The site on this RNA-binding protein from a Planctomycetota bacterium poses a mixed chemical problem. A helix displays a phenylalanine ring and a stretch of glycine backbone amid glutamates, glutamines and a threonine. A binder has to cover the nonpolar surface while leaving the polar groups either a partner or access to water.

Target sequence: MAGSNEISRRDGLTLAQAVKAAGLAETGGQGKFIIREGQIRVNGVPETKPGAQLKVGDRIAMDGEPEWIVTE

Starting design, a helical minibinder of 92 residues: MKLERFFSLFSSATDEQKDSVYDSASKISDSLEDDKELKKLIISLPRVAASKETISTRVSIMTTLIEEAREKGANIEEFRKYIDQLIDILSR

Folding the sequences together gives this model.
Amino acid sequence: MAGSNEISRRDGLTLAQAVKAAGLAETGGQGKFIIREGQIRVNGVPETKPGAQLKVGDRIAMDGEPEWIVTE
Amino acid sequence: MKLERFFSLFSSATDEQKDSVYDSASKISDSLEDDKELKKLIISLPRVAASKETISTRVSIMTTLIEEAREKGANIEEFRKYIDQLIDILSR
Repeated sequence: MAGSNEISRRDGLTLAQAVKAAGLAETGGQGKFIIREGQIRVNGVPETKPGAQLKVGDRIAMDGEPEWIVTE
Repeated sequence: MKLERFFSLFSSATDEQKDSVYDSASKISDSLEDDKELKKLIISLPRVAASKETISTRVSIMTTLIEEAREKGANIEEFRKYIDQLIDILSR
């Protein structure tokens, strides 16, 4: 089994960047589409802004996919 | 209805063509205020197209969604026109 589902925040991370990095979307356009339609939850709450800034400890989820956590 | 053609074209489309479909579906959805079930169909179409299912399964899923929406009063003739528009994007 691979390691944790983690995405590094480093100097900054938007939800759109995280969704693409997690492989929840294949393209930037798909990522924005699924975020705007409410398919992505941040800490259990739908987030519809692709540019939303994420912080360390945020949890990103989509139905039918493993949860991801934002790290340093 | 041209579901199989749409899914086949989407499967072989470039990332740029796929993104044009996502953008167009979003704009169509935003323009619909009073037909909630039609909005759901428009949004479902690219979601199903991007799934890992076979084309036959994608057609079956959408056919079920279309029938459910029709029973709830969605404008299926309008949906058919939107599929044609999205096919045009993928055919360019």

Every structure and every effect on binding described here is computed, and none is measured. Each variant is made from the template, the best design so far, and compared with it.

## Variant 1

Ile43Val and Arg47Asn in helix 3 come with Thr64Arg in helix 4, and computed binding goes up. Arg47 only grazes target Gln39, whereas the shorter Asn47 hydrogen-bonds to it. Val43 keeps isoleucine's contact with target Glu37 but leaves target Phe33, which binder Ala25 now touches. Position 64 has no lasting target contact before or after. The new hydrogen bond may contribute, but no mutation is isolated. All three enter the template.

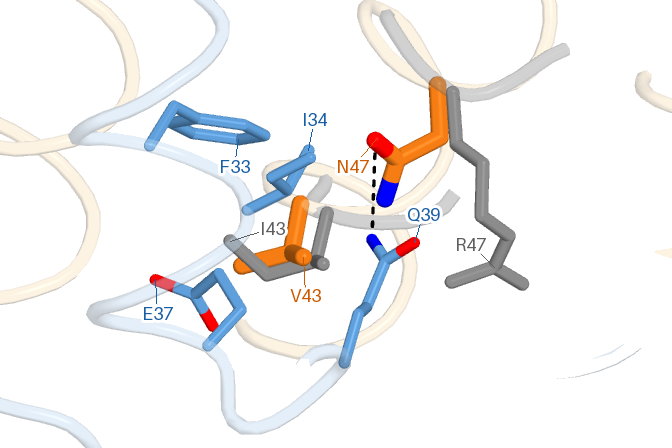
Ile43Val and Arg47Asn near target Phe33, Glu37 and Gln39, with old side chains gray, new ones orange and target residues blue. Only one of the repeated predictions is pictured each time, with dashes for its possible hydrogen bonds; the discussion ignores those that don't recur across predictions.

## Variant 2

Lys18Ile in helix 2 and Asn47Thr in helix 3 are predicted to be very harmful together. In the template, Lys18 forms a salt bridge with target Glu26 and Asn47 bonds to target Gln39. Isoleucine has no charge and threonine has less reach than asparagine, so both interactions may suffer, but the variant has no reliable placement in which to check. The template stays.

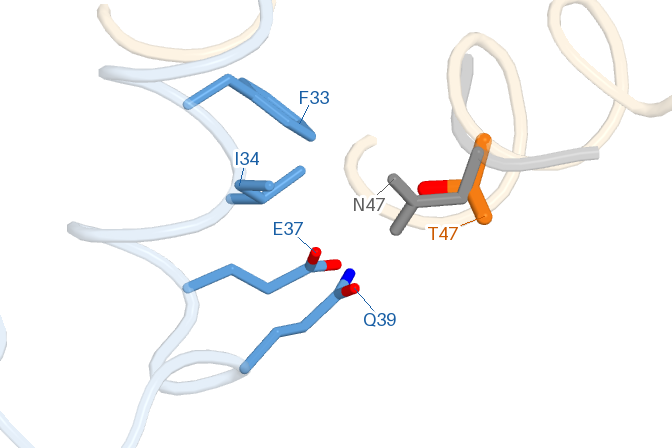
Asn47Thr with target Phe33, Ile34, Glu37 and Gln39.

## Variant 3

With Asp19Ile in helix 2 and Pro46Leu and Asn47Asp in helix 3, computed binding goes down sharply. Asp19 hydrogen-bonds to target Thr27 and the backbone of target Gly29. Isoleucine cannot do so, and the binder sits differently, with Ile19 against target Gly29, Gln30 and Phe33. Leu46 gives up proline's contact with Phe33 and only brushes target Arg36, while Asp47 trades the Gln39 bond for a salt bridge to that arginine. The new contacts apparently do not repay the lost ones.

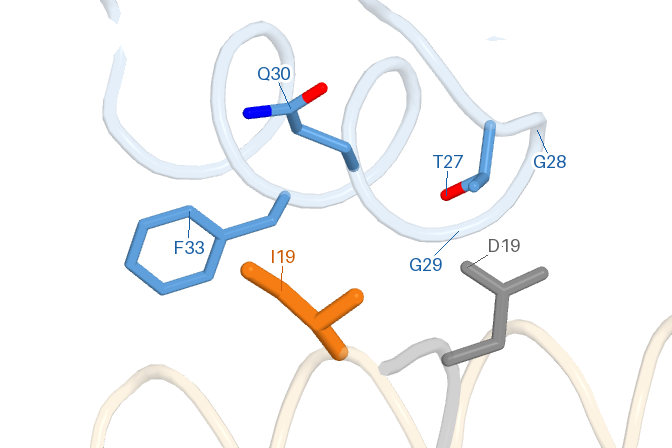
Asp19Ile beside target Thr27, Gly29, Gln30 and Phe33.

## Variant 4

Asp19Thr alone sends computed binding far down. The binder no longer settles convincingly on the target. Glycine leaves its backbone accessible, and the Asp19 carboxylate is well suited to accept hydrogen bonds at target Gly29 and Thr27, near the start of the target helix. Threonine is polar but neutral and branched, so polarity alone seems insufficient here.

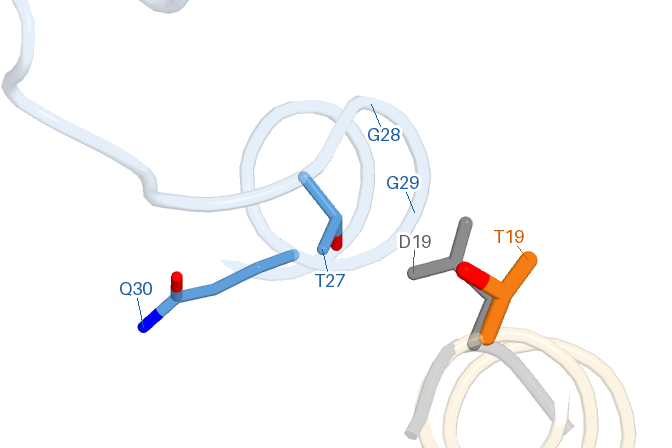
Asp19Thr beside target Thr27, Gly28, Gly29 and Gln30.

## Variant 5

Ser26Leu in helix 2 with Ala50His in helix 3 is predicted to be harmless, though no better. Ser26 scarcely reaches target Phe33, while Leu26 lies against it and target Lys32 and Arg36. His50 turns alanine's faint touch on target Gln30 into packing and a hydrogen bond. The contacts do not explain why this larger interface brings no gain, and neither mutation is kept.

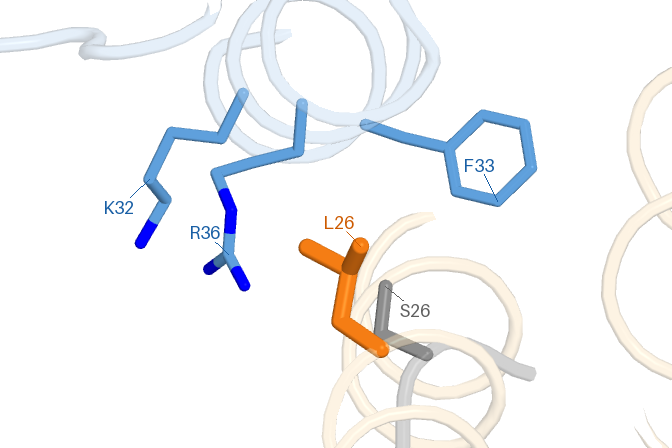
Ser26Leu with target Lys32, Phe33 and Arg36.

## Variant 6

Asp19Glu and Ser26Leu in helix 2 join Val43Phe in helix 3, and computed binding drops steeply. No dependable complex emerges. Glutamate keeps the charge of Asp19, but its extra methylene may misalign the bonds to target Thr27 and Gly29. Phenylalanine also adds bulk where valine meets target Glu37, so the blame cannot be assigned.

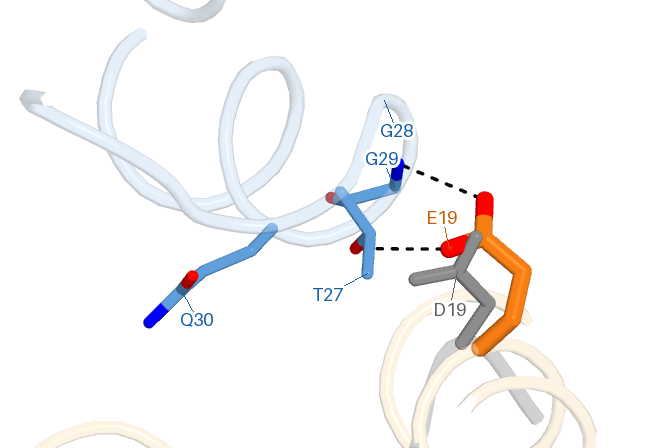
Asp19Glu next to target Thr27 through Gln30.

## Variant 7

Val43His, in helix 3, is predicted to be harmful. Histidine still rests on target Glu37 and even adds a hydrogen bond to it. That bond may not repay the cost of taking water away from both polar groups, or the ring may fit less well than compact valine. Val43 stays.

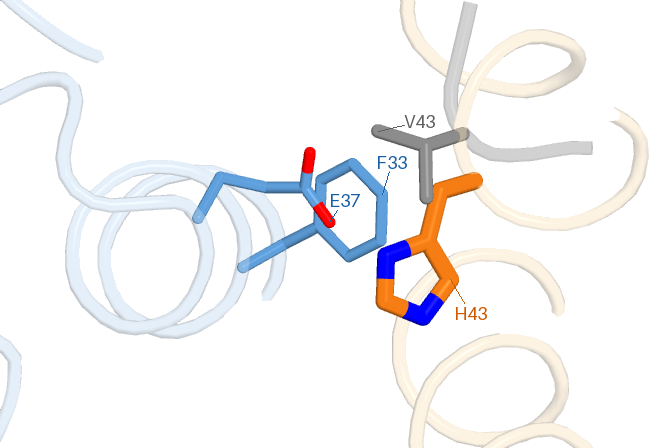
Val43His with target Phe33 and Glu37.

## Variant 8

Asp19Thr returns, now with Ala50Val in helix 3, and computed binding again goes far down. The binder cannot be placed with confidence. Losing the Asp19 bonds to target Thr27 and Gly29 is probably enough, given variant 4. Valine, replacing an alanine that hardly reaches target Gln30, provides no rescue.

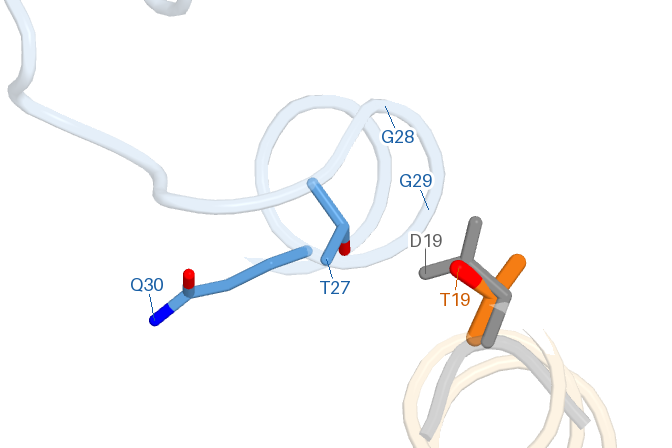
Asp19Thr near target Thr27 through Gln30, with the variant laid onto the template's pose.

## Variant 9

Pro46Met, in helix 3, is predicted to be helpful. Both residues lie against target Phe33, but flexible, sulfur-containing methionine may mould better to the ring, and removing proline may relax the helix. Elsewhere, binder Ser29 gains a hydrogen bond to target Glu37, while binder Asp30 comes near the same glutamate, a potentially repulsive pairing. Met46 joins the template.

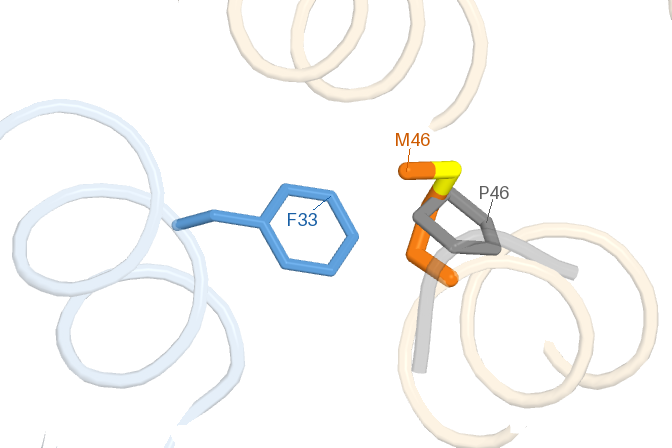
Pro46Met beside target Phe33.

## Variant 10

Lys52Arg, in a binder loop, leaves computed binding essentially unchanged. Lysine forms a salt bridge with target Glu26, whereas arginine holds no persistent target contact. This bridge seems to be worth little, as is common for charge pairs exposed to water. The template keeps Lys52.

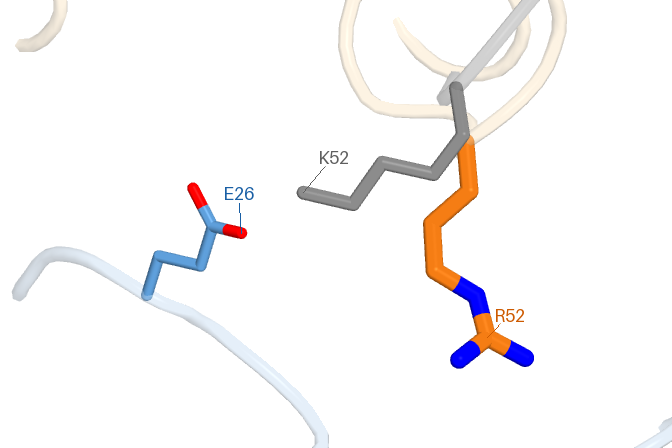
Lys52Arg with target Glu26.

## Variant 11

With Leu86Ile in helix 5, computed binding goes down. Neither residue has a stable contact with the target, yet binder Ser26 and Val43, which both lean on target Phe33 in the current template, lose that packing. Isoleucine branches closer to the backbone and may shift how the binder's helices fit together, an indirect effect that the contacts only suggest.

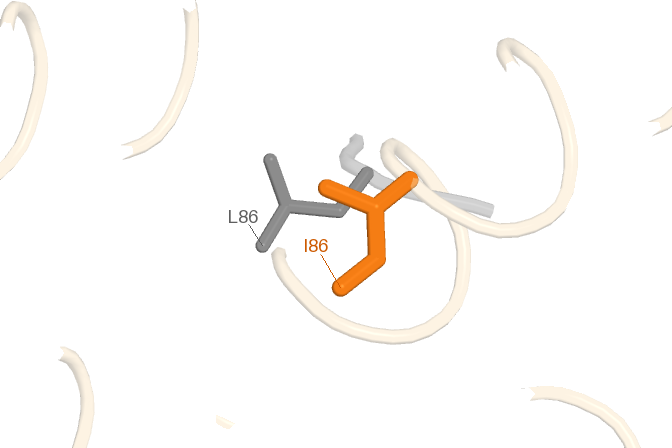
Leu86Ile, with no target residue close enough to draw.

## Variant 12

Lys39Tyr and Ala50Leu, both in helix 3, are predicted to be severely harmful. Tyrosine removes the charge that pairs binder Lys39 with target Glu37, and leucine adds nonpolar bulk beside target Gln30. Either could matter, and there is no trustworthy model of the complex to separate them.

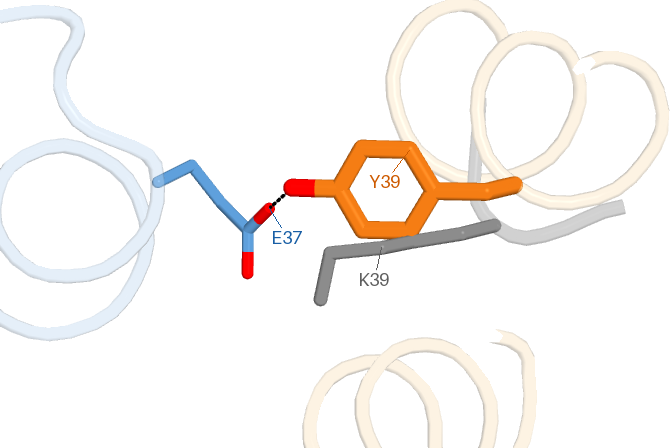
Lys39Tyr with target Glu37.

## Variant 13

Val43Tyr brings computed binding down. From helix 3, tyrosine keeps valine's contacts with target Phe33 and Glu37 and extends to target Gln39. However, binder Asn47 loses its hydrogen bond to that glutamine, and binder Asp30 is no longer near Glu37. Together with Val43His, this suggests that a ring at position 43 is too bulky.

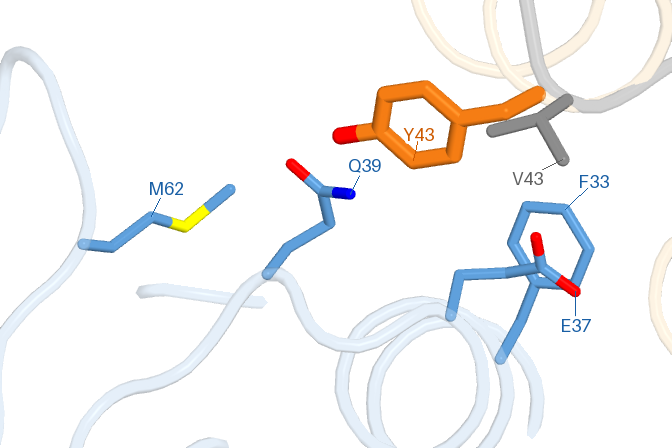
Val43Tyr among target Phe33, Glu37, Gln39 and Met62.

## Variant 14

Lys18Arg and Tyr22Met in helix 2, with Asn47Ser in helix 3, take computed binding far down. The binder's position becomes uncertain. In the template, Tyr22 covers target Gly29, Gln30 and Phe33, a surface that plausibly suits a flat ring better than methionine. Serine may also fall short of target Gln39, while Lys18 has only a marginal contact with target Glu26 to lose here. The individual effects are unresolved.

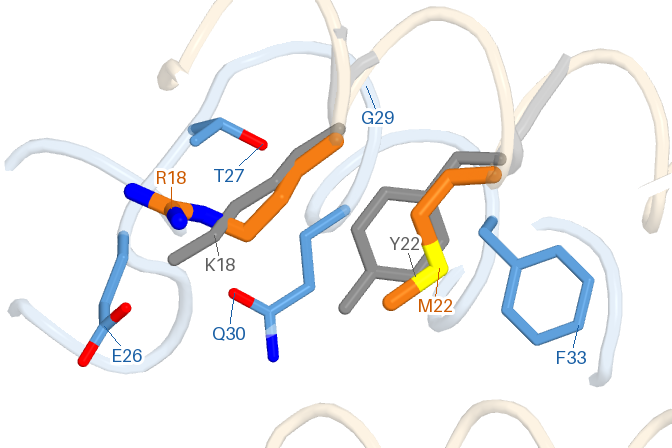
Tyr22Met and Lys18Arg near target Glu26, Gly29, Gln30 and Phe33, with the variant laid onto the template's pose.

## Variant 15

The combination of Ser26Asp and Ser29Ile in helix 2 with Met46Ala in helix 3 is predicted to be harmful. All the new residues touch target Phe33, but the hydrogen bonds from Ser26 to target Arg36 and from Ser29 to target Glu37 disappear. Binder Val43 also leaves Phe33, and binder Asp30 parts from Glu37. Alanine offers the ring less surface than methionine, so thinner packing may share the blame with the lost bonds.

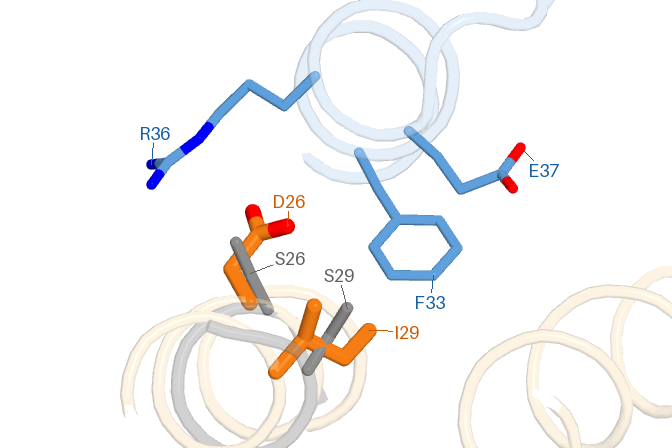
Ser26Asp and Ser29Ile with target Phe33, Arg36 and Glu37.

## Variant 16

With Ser26Gly in helix 2 and Asn47Leu in helix 3, computed binding goes up. Leu47 replaces the hydrogen bond to target Gln39 with packing against it. Gly26 gives up serine's bond to target Arg36 and only skims target Phe33 and Glu37, and binder Val43 loses its contact with Phe33. Leucine may be cheaper to bury than an amide, or glycine may make room for the target helix, but neither is tested alone. Both enter the template.

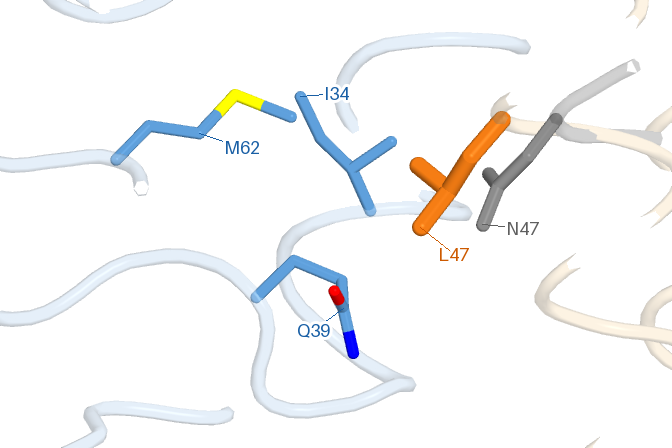
Asn47Leu with target Ile34, Gln39 and Met62.

## Variant 17

Lys18Arg on its own is predicted to be harmless, with no real change either way. The salt bridge from this helix 2 lysine to target Glu26 disappears, and arginine finds no regular partner. As at position 52, a bridge to Glu26 looks dispensable, which points toward the other mutations as the trouble in variant 14. Lys18 stays.

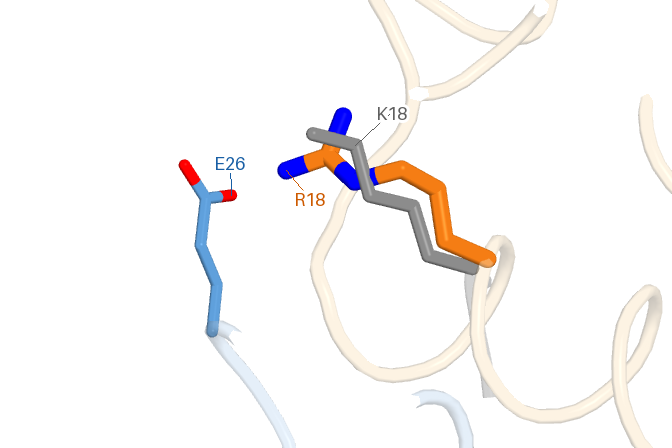
Lys18Arg with target Glu26.

## Variant 18

Ser29Arg in helix 2 is paired with Ala50Leu in helix 3, and computed binding falls a long way. Arg29 replaces serine's hydrogen bond to target Glu37 with a salt bridge, but also brings positive charge close to target Arg36. Leu50 presses on target Gln30. Meanwhile binder Asp19 loses its packing against target Gly29, binder Ala25 leaves target Phe33, and binder Asp30 moves away from Glu37. The larger side chains may be prying helix 2 off the site.

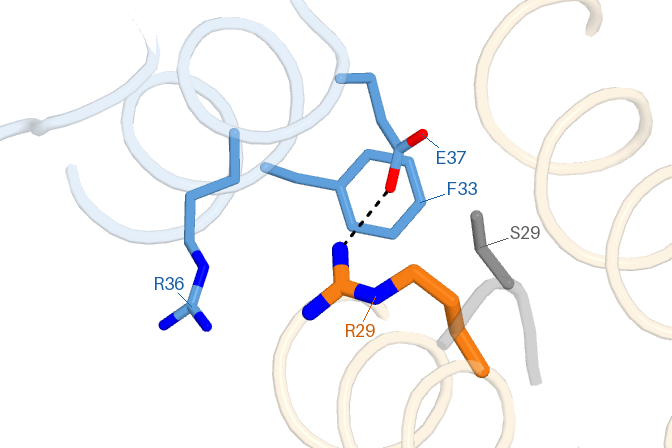
Ser29Arg beside target Phe33, Arg36 and Glu37.

## Variant 19

Asp19Met and Ala25Val in helix 2, with Leu47His in helix 3, are predicted to be strongly harmful. No credible bound arrangement is found. Methionine cannot reproduce the carboxylate's bonds to target Thr27 and Gly29, a likely cause given variant 4. Valine may also crowd target Phe33, and histidine changes the surface offered to target Gln39. The template stands.

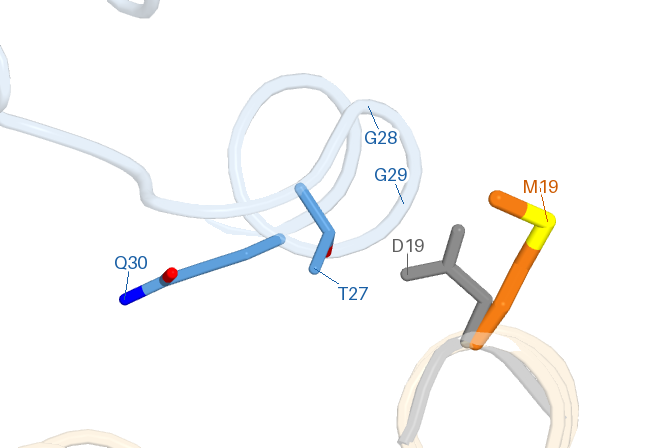
Asp19Met near target Thr27 through Gln30, with the variant laid onto the template's pose.

## What the predictions favor

The best design is variant 16, which differs from the start by Ser26Gly, Ile43Val, Pro46Met, Arg47Leu and Thr64Arg. Its computed binding is far better than that of the starting design, and its interface is predicted with confidence.

Final sequence: MKLERFFSLFSSATDEQKDSVYDSAGKISDSLEDDKELKKLIVSLMLVAASKETISTRVSIMTRLIEEAREKGANIEEFRKYIDQLIDILSR

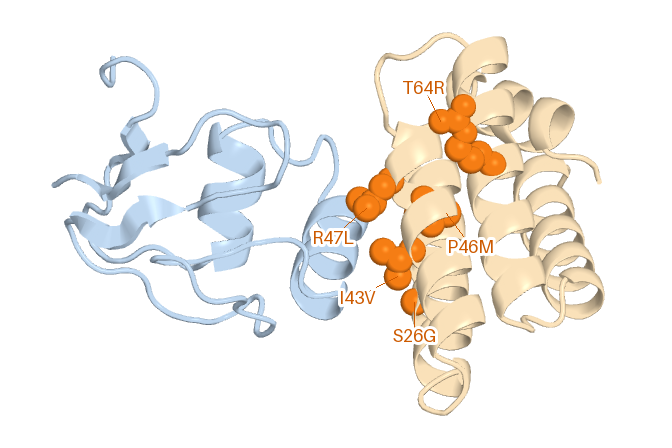
The whole final complex, with the target pale blue, the binder pale orange and side chains that differ from the start as orange spheres.

Binder helices 2 and 3 carry the interface. The predictions most clearly favor aspartate at position 19, bonded to target Thr27 and the Gly29 backbone; every variant that replaces it fares far worse. They also favor nonpolar cover for target Phe33, supplied by binder Tyr22, Ala25 and Met46, although only the methionine's benefit is isolated. At position 43, compact valine is preferred to histidine or tyrosine. Leucine at 47, against target Gln39, is favored together with glycine at 26.

Binder Ser29 and Lys39 give target Glu37 a hydrogen bond and a counter-charge and seem worth keeping, though they are only ever changed alongside other residues. Individual salt bridges to target Glu26 appear to matter little. The predictions caution against arginine near target Arg36 and against valine or leucine at position 50, both on evidence from combined mutations, and against assuming that a remote residue such as binder Leu86 is free to change. On this target, added contacts alone do not reliably raise computed binding, especially when they disturb those already in place.